# Design review: a minibinder against a MaoC-like dehydratase domain protein

The target is the N-terminal of MaoC-like dehydratase domain-containing protein from Candidatus Lokiarchaeota archaeon.

Target sequence: MDIEEMKKNAAFLIENVKGLDIPGSASFGIRYKKLVDFAKLYGITDPKYVGSEEDGIIACHGFANFFTIKAVYKLLIGFTVVQDGKPRGIMLDPGYLLHTANVYNWEECINVKPSDRLTATGKCIDAWLNEKNMMLFYKFLVKVVNQDEEIVCKVTITAGVRKGGY

Starting binder sequence: MIISKEEKLTYKEILKELGIDEVFVEAILKSIDIVEEKVEEGTILYIYPIFLNEKGKVKYTVDVTVLVEN

The predicted pose of the binder on its target:
Amino acid sequence: MDIEEMKKNAAFLIENVKGLDIPGSASFGIRYKKLVDFAKLYGITDPKYVGSEEDGIIACHGFANFFTIKAVYKLLIGFTVVQDGKPRGIMLDPGYLLHTANVYNWEECINVKPSDRLTATGKCIDAWLNEKNMMLFYKFLVKVVNQDEEIVCKVTITAGVRKGGY
Amino acid sequence: MIISKEEKLTYKEILKELGIDEVFVEAILKSIDIVEEKVEEGTILYIYPIFLNEKGKVKYTVDVTVLVEN
Repeated sequence: MDIEEMKKNAAFLIENVKGLDIPGSASFGIRYKKLVDFAKLYGITDPKYVGSEEDGIIACHGFANFFTIKAVYKLLIGFTVVQDGKPRGIMLDPGYLLHTANVYNWEECINVKPSDRLTATGKCIDAWLNEKNMMLFYKFLVKVVNQDEEIVCKVTITAGVRKGGY
Repeated sequence: MIISKEEKLTYKEILKELGIDEVFVEAILKSIDIVEEKVEEGTILYIYPIFLNEKGKVKYTVDVTVLVEN
């Protein structure tokens, strides 16, 4: 794939993916042991995060990295648009995907607790081509809610698609 | 993870090429205090800045992972 074809595909994707809701959702359950194991991997000793299940622990903020990776995998791999009457992914193959940055906004978020069931949905809020390295970027706003529809995480995800992957 | 071109980049240049919003780029650079040095090839950089609100509660966290390649 030459540079002119990449620029053509990038221009199409930028125009047609930006502003779209990500199709579908990603859901997963939260286990006590997973929360504690993650907190301990970060060196956390505070019983608020590593205490007994009876003490009503909560997820540390770093645990969000775990479920955002799961959410990205489920949501973005299936994200397709129609180009020239044919369906195509927003990337040609997951091997081109770089997860470059997550910005978490914790304001007004409810803590994640053991036995919660989380559901992630999202929207593409920006897309651009960095012509210096020919990386196609997407920016997604992802909202995660618990079983009671309470917001537990708001994250802006920047994802890069490597040269040749669009 | 970053794919750097053959030309070595500064930390600021790498963060901008990742598409990170300028306000967070500036805050990250202040926290690491090595803005103008070029990043060595093979560097793995994990950045996890935490931003507090006026009450000292966590407002934002930012998670960036960088691998500088040839």

All structures and binding outcomes here are predictions, with no measured affinities behind them.

## Step 1: Tyr60Lys/Thr61Asn

These replacements change neighbours in the binder's fourth strand. The starting design has no reliable placement on the target, so neither old residue has contacts to assign. The variant ranks worse, and the start remains the running best. It cannot be placed reliably either, which leaves the drop unexplained.

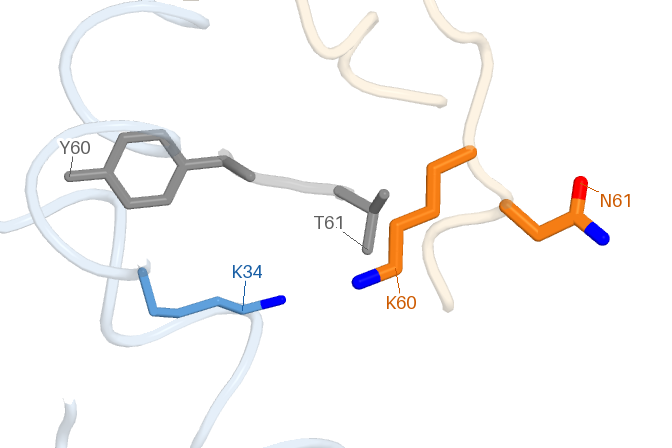
Tyr60Lys/Thr61Asn near target Lys34, with old side chains in gray, new ones in orange and target residues in blue. The close-ups each come from a single predicted structure, whose polar contacts are dashed; some don't hold up in repeat predictions, and the text doesn't count them.

## Step 2: Phe24Met/Lys38Pro

Binder Phe24 lies in the second helix and Lys38 in the second strand, both without assignable contacts. The pair ranks far better and becomes the running best. The binder now takes a defined position, with Met24 against target Val103 and Pro38 making no lasting contact. Flexible methionine may fit the nonpolar surface better, or proline may alter the fold; their effects cannot be separated.

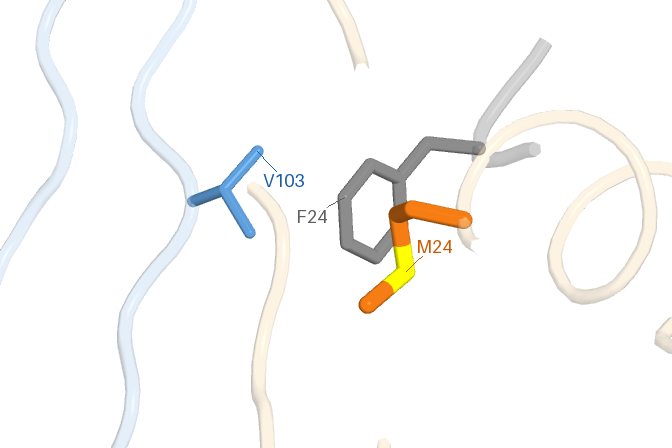
Phe24Met beside target Val103.

## Step 3: Val64Glu

In the binder's fourth strand, Val64 rests against target Ala101. With glutamate there, the design is expected to be a much weaker binder and is set aside. It no longer docks convincingly, probably because a charge is costly to bury against alanine and glutamate favors a strand less than valine does.

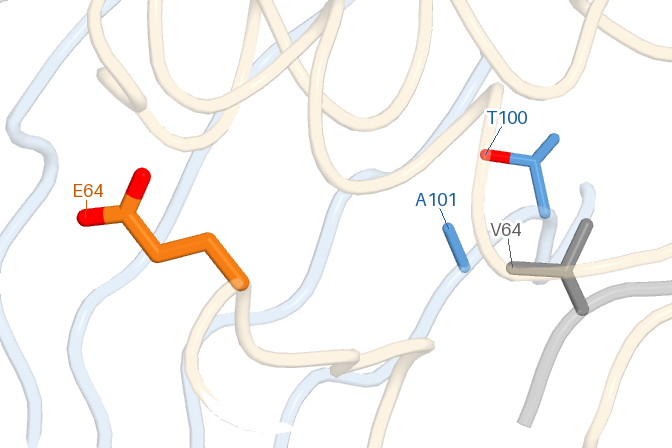
Val64Glu with target Thr100 and Ala101.

## Step 4: Val25Glu

Val25, in the binder's second helix, has no consistent contact with the target. Glutamate ranks better and is carried forward. It also stays off the target, but contacts shift elsewhere. Binder Ile2 and Tyr60 gain packing on target Leu98 and Val103 respectively, and binder Asn53 hydrogen-bonds to target Glu107. Binder Met1, Val58 and Val64 lose their packing on target Phe137, Trp106 and Ala101. The benefit seems indirect, perhaps from placing a charge toward solvent.

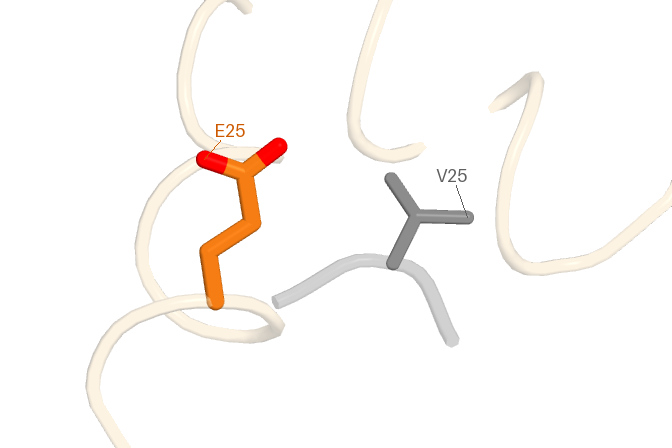
Val25Glu, with no target residue close enough to draw.

## Step 5: Met1Phe

The binder's first strand begins with Met1, which only grazes target Thr100. Phenylalanine ranks far worse, so methionine stays. The variant has no dependable docking position. A rigid ring may fit poorly where a flexible chain can adjust, though so light a contact hardly explains the size of the loss.

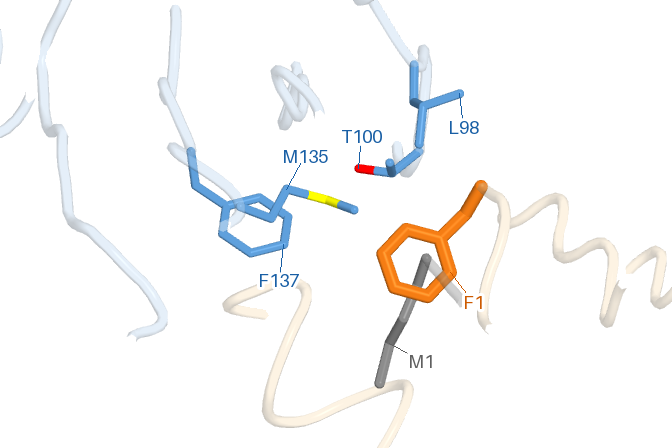
Met1Phe with target Leu98, Thr100, Met135 and Phe137.

## Step 6: Glu17Asn/Lys59Ala

Glu17, in the binder's first helix, brushes target Trp128, Asn130 and Lys132. Lys59, in its fourth strand, pairs backbones with target Trp106 and both packs against and forms a salt bridge with target Glu107. Predicted binding is much weaker, and neither replacement is kept. No clear placement survives. Alanine lacks the length and charge to engage target Glu107, a plausible cause, although Glu17Asn may contribute.

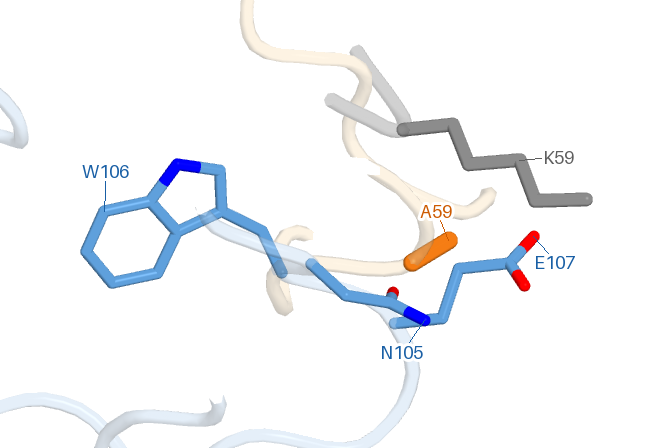
Lys59Ala with target Asn105, Trp106 and Glu107.

## Step 7: Ile20Phe

From the binder's second helix, Ile20 packs against target Val103. The replacement ranks far worse and is dropped. Phenylalanine contacts target Ala101, Phe137 and Thr158 instead. Meanwhile binder Ile2 loses its packing on target Leu98, and binder Gly19 and Asn53 lose their hydrogen bonds to target Lys139 and Glu107. The larger ring probably finds room by shifting the binder out of a better fit.

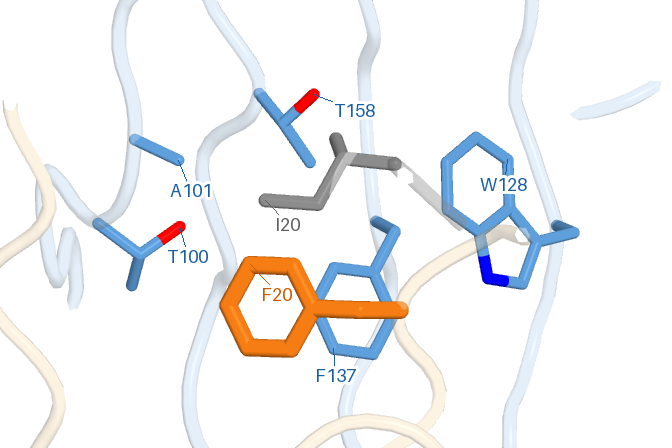
Ile20Phe with target Ala101, Trp128, Phe137 and Thr158.

## Step 8: Ile28Thr

Ile28 sits in the binder's second strand without a regular partner on the target. The ranking is essentially unchanged, and the running best keeps isoleucine. Threonine finds no partner either, and its similar branched shape may serve the strand equally well.

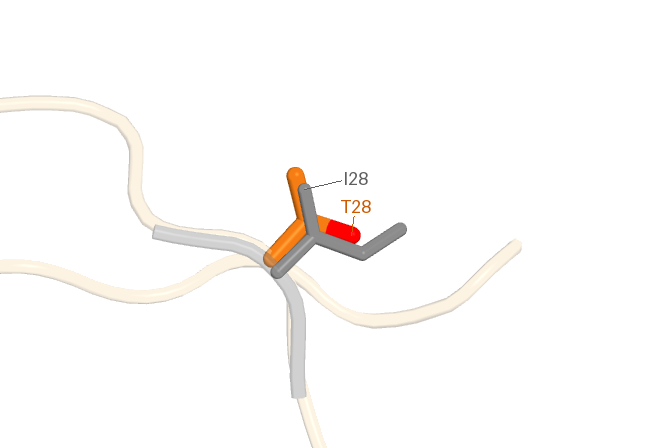
Ile28Thr, with no target residue within drawing range.

## Step 9: Tyr60Arg/Asp63Tyr

Both positions belong to the binder's fourth strand. Tyr60 lies against target Val103 and Asn105, while binder Asp63 hydrogen-bonds to target Asn65 and pairs backbones with target Asn102. This variant is expected to bind much more weakly and is discarded. Its position on the target becomes uncertain. Arginine may cover the valine poorly, or tyrosine may crowd the small aspartate's polar site; either could disturb strand pairing.

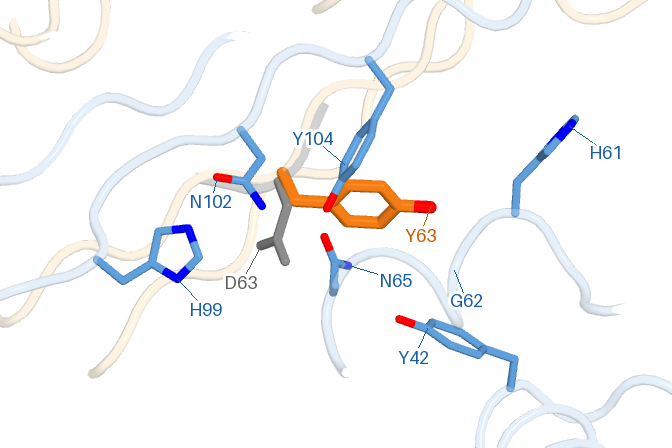
Asp63Tyr among target His61, Asn65, His99, Asn102 and Tyr104.

## Step 10: Lys59Pro/Asp63Asn

Binder Lys59 engages the backbone of target Trp106 and the side chain of Glu107, and binder Asp63 bonds to target Asn65 and Asn102. Replacing both ranks far worse, leaving the running best in place. No trustworthy complex emerges. Proline has neither a backbone amide hydrogen nor a charge, so it could disrupt both the pairing and the salt bridge. The milder Asp63Asn is not tested alone and may share the blame.

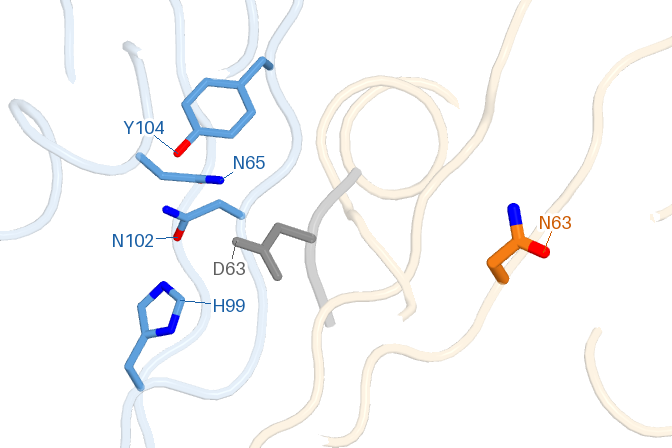
Asp63Asn with target Asn65, His99, Asn102 and Tyr104.

## Step 11: Val23Trp

Val23, in the binder's second helix, makes only glancing contact with target Val103. Tryptophan ranks worse and is not retained. It does pack against target Val103 and Thr156, but accommodating so large a ring may cost more than the added contact returns.

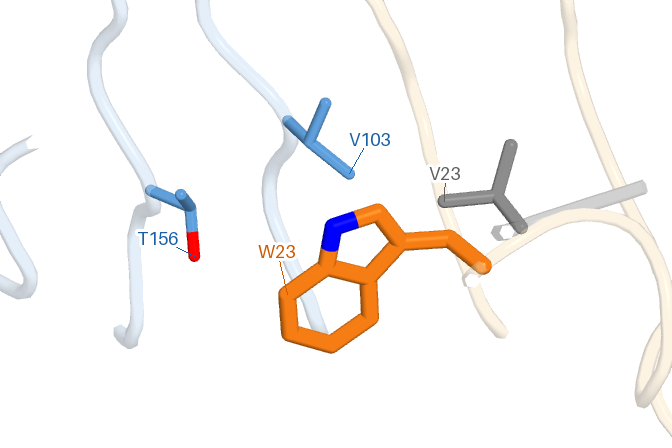
Val23Trp with target Val103 and Thr156.

## Step 12: Met24Tyr

In the running best, Met24 of the binder's second helix no longer holds a steady contact with the target. Tyrosine is expected to make a stronger binder and joins the running best. It has no steady contact either, and binder Ile2 loses its packing on target Leu98. The contacts do not explain the gain, which might arise within the binder's own fold.

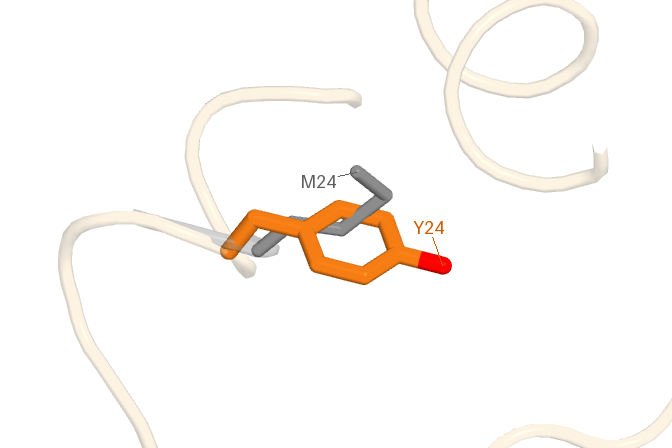
Met24Tyr, with no target residue near enough to show.

## Step 13: Tyr24Phe/Ile34Thr/Pro38Lys

These replacements restore the starting residues at binder positions 24 and 38 and change Ile34 in the second strand. None of the outgoing residues touches the target consistently. The combination ranks far worse and is rejected. Like the start, it lacks a reliable placement. Together with step 2, this suggests that position 24, position 38 or both support the binding shape, though Ile34Thr could also weaken the fold.

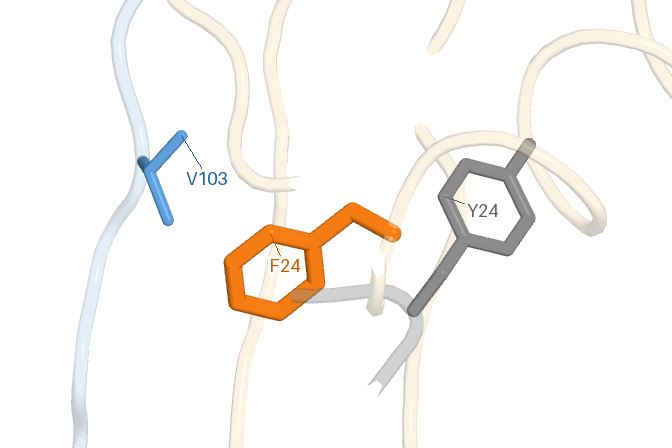
Tyr24Phe near target Val103.

## Step 14: Leu18Asn/Val58Ile/Lys59Glu

Leu18, in the binder's first helix, nestles against target Ala101, Phe137 and Thr158, with a backbone hydrogen bond to the last. Binder loop residue Val58 skims target His61 and Trp106, and binder Lys59 engages target Trp106 and Glu107. A much weaker binder is predicted, and the running best stands. The docking becomes unresolved. Asparagine brings polarity to a largely nonpolar patch, and glutamate would face the like charge of target Glu107; either could account for the loss.

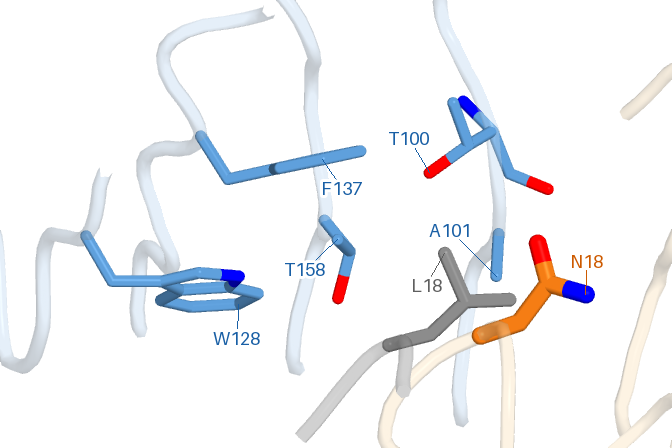
Leu18Asn with target Ala101, Trp128, Phe137 and Thr158.

## Step 15: Ala27Gly/Pro49Phe/Glu54Lys

Binder Ala27 and Glu54 lie in loops and Pro49 in the third strand, all without persistent target contacts. The variant ranks better, and all three replacements are carried forward. The new residues also stay off the target, while binder Val58 now packs against target His61. Removing a proline may make the strand more regular, but the loop changes could matter as much.

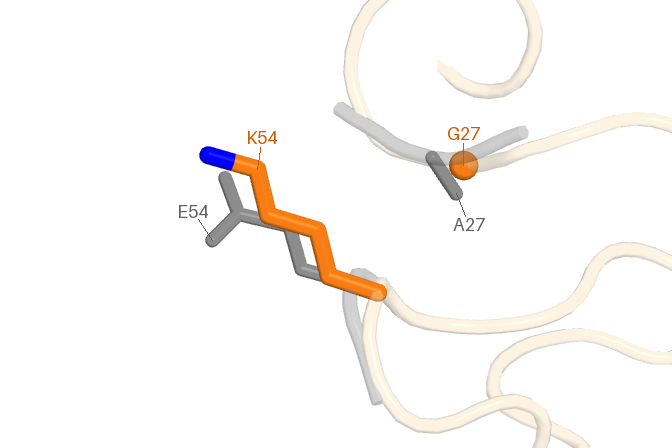
Ala27Gly and Glu54Lys, with no target residue close enough to appear.

## Step 16: Val23Ile/Val58Thr/Thr65Ile

Binder Val23 lightly touches target Val103, binder Val58 rests on target His61, and Thr65 in the binder's fourth strand pairs backbones with target Thr100. The result ranks about level with the running best and is not adopted. Those contacts all persist, and Ile65 adds backbone hydrogen bonding to target Thr100. Binder Met1 and Ile2 gain backbone hydrogen bonds to target Thr100 and Asn133, and binder Leu18 packs on target Thr100. Exchanges among branched side chains apparently preserve the fit without improving it.

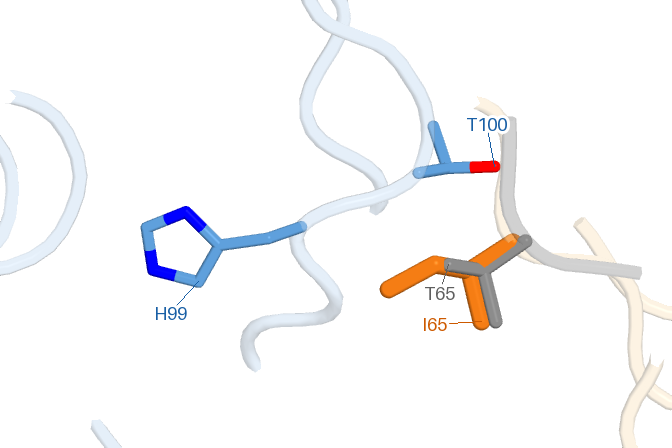
Thr65Ile with target His99 and Thr100.

## Step 17: Tyr60Phe

This replacement removes the hydroxyl from binder Tyr60, which lies over target Val103 and Asn105. Predicted binding stays about the same, and tyrosine remains. Phenylalanine covers the same residues, suggesting that the ring does the work.

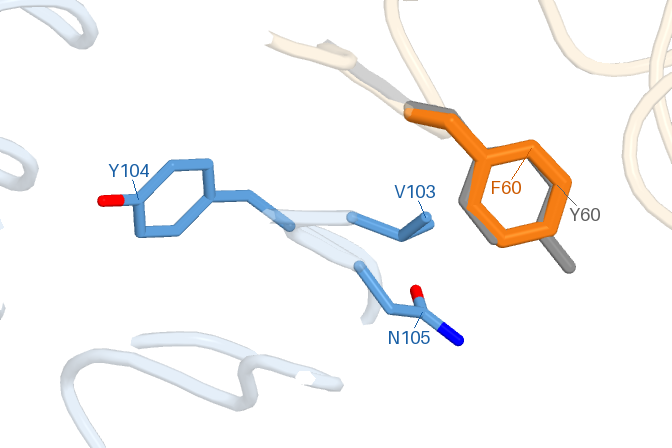
Tyr60Phe with target Val103, Tyr104 and Asn105.

## Step 18: Ile2Phe/Glu7Pro/Glu17Arg

Ile2 in the binder's first strand packs against target Met135, binder loop residue Glu7 forms a salt bridge with target Lys132, and binder Glu17 grazes target Trp128. The ranking hardly moves, so the running best is unchanged. Phe2 only brushes target Thr100, while Pro7 and Arg17 hold no contacts. Binder Leu18 loses its hold on target Thr158, and binder Gly19 its bond to target Lys139. Binder Met1 may compensate, gaining packing on target Leu98 and backbone hydrogen bonds with target His99 and Thr100.

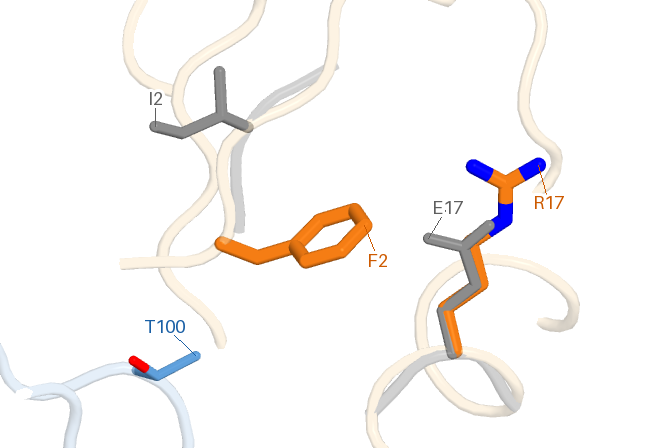
Ile2Phe and Glu17Arg with target Thr100.

## Step 19: Met1Arg/Ile20Met/Val62Leu

Binder Met1 just reaches target Thr100, while binder Ile20 and the fourth strand's Val62 both press on target Val103. This set ranks far worse and is not kept. Arg1 and Leu62 retain the old contacts, Met20 spreads across target Ala101, Val103, Thr156, Ile157 and Thr158, and binder Leu18 gains packing on target Ala101. These contacts do not explain the loss. Crowding at position 20, leucine's lower strand preference and the new charge are all possible causes.

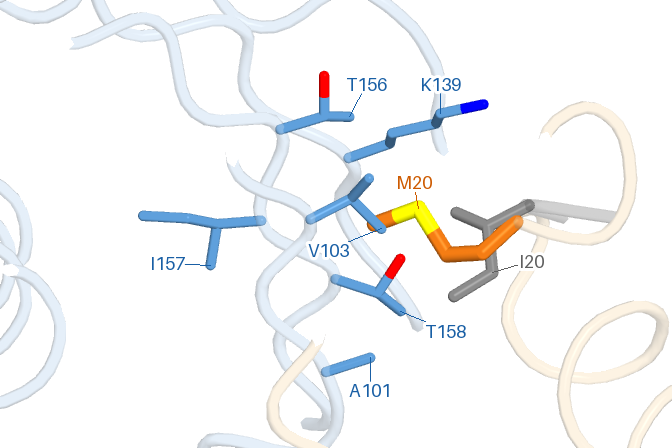
Ile20Met with target Ala101, Val103, Thr156, Ile157 and Thr158.

## The final design

The best design overall comes from step 15 and carries Phe24Tyr/Val25Glu/Ala27Gly/Lys38Pro/Pro49Phe/Glu54Lys. It ranks far better than the start, and its interface is predicted with confidence.

Final binder sequence: MIISKEEKLTYKEILKELGIDEVYEEGILKSIDIVEEPVEEGTILYIYFIFLNKKGKVKYTVDVTVLVEN

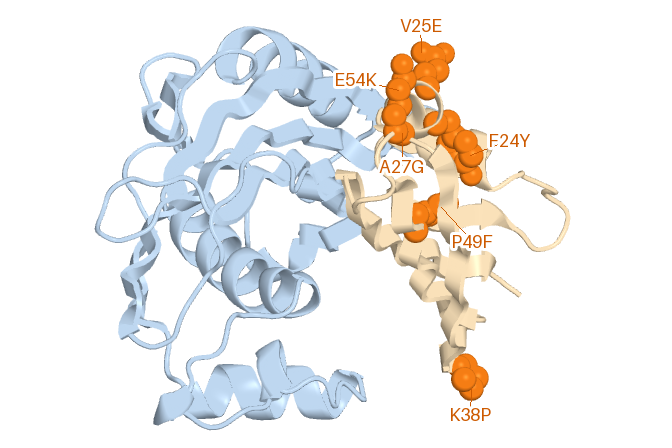
The final complex, with the target in pale blue, the binder in pale orange and side chains that differ from the start as orange spheres.

## What this target wants from a binder

The predictions favor a binder that extends the target's sheet. Binder Lys59, Thr61, Asp63 and Thr65 pair backbones with target Trp106, Tyr104, Asn102 and Thr100 respectively. Along this binder strand, the favored side chains are lysine at 59 beside target Glu107, tyrosine or phenylalanine at 60, valine at 62 and 64, and aspartate at 63, with threonine or isoleucine tolerated at 65. The preferences at 59, 62 and 63 rest on combined replacements and are less certain, and in the final design Lys59 packs on target Glu107 without the earlier salt bridge.

They also favor closely fitted nonpolar packing. Binder Ile20, Tyr60 and Val62 gather around target Val103, and binder Leu18 covers target Phe137 and Thr158. Binder Asn53 and Val58 add contacts with target Glu107 and His61, while the contacts of binder Ile2, Glu7 and Gly19 appear exchangeable.

On the binder, the changes to avoid are large rings at positions 1, 20 and 23 and a negative charge at 64. Alanine, proline or glutamate at 59, arginine at 60 and asparagine at 18 are also suspect. More contact does not by itself earn a better rank, and none of the retained replacements touches the target steadily. The predictions therefore favor keeping the pairing strand and its nonpolar neighbours intact while refining the fold that presents them.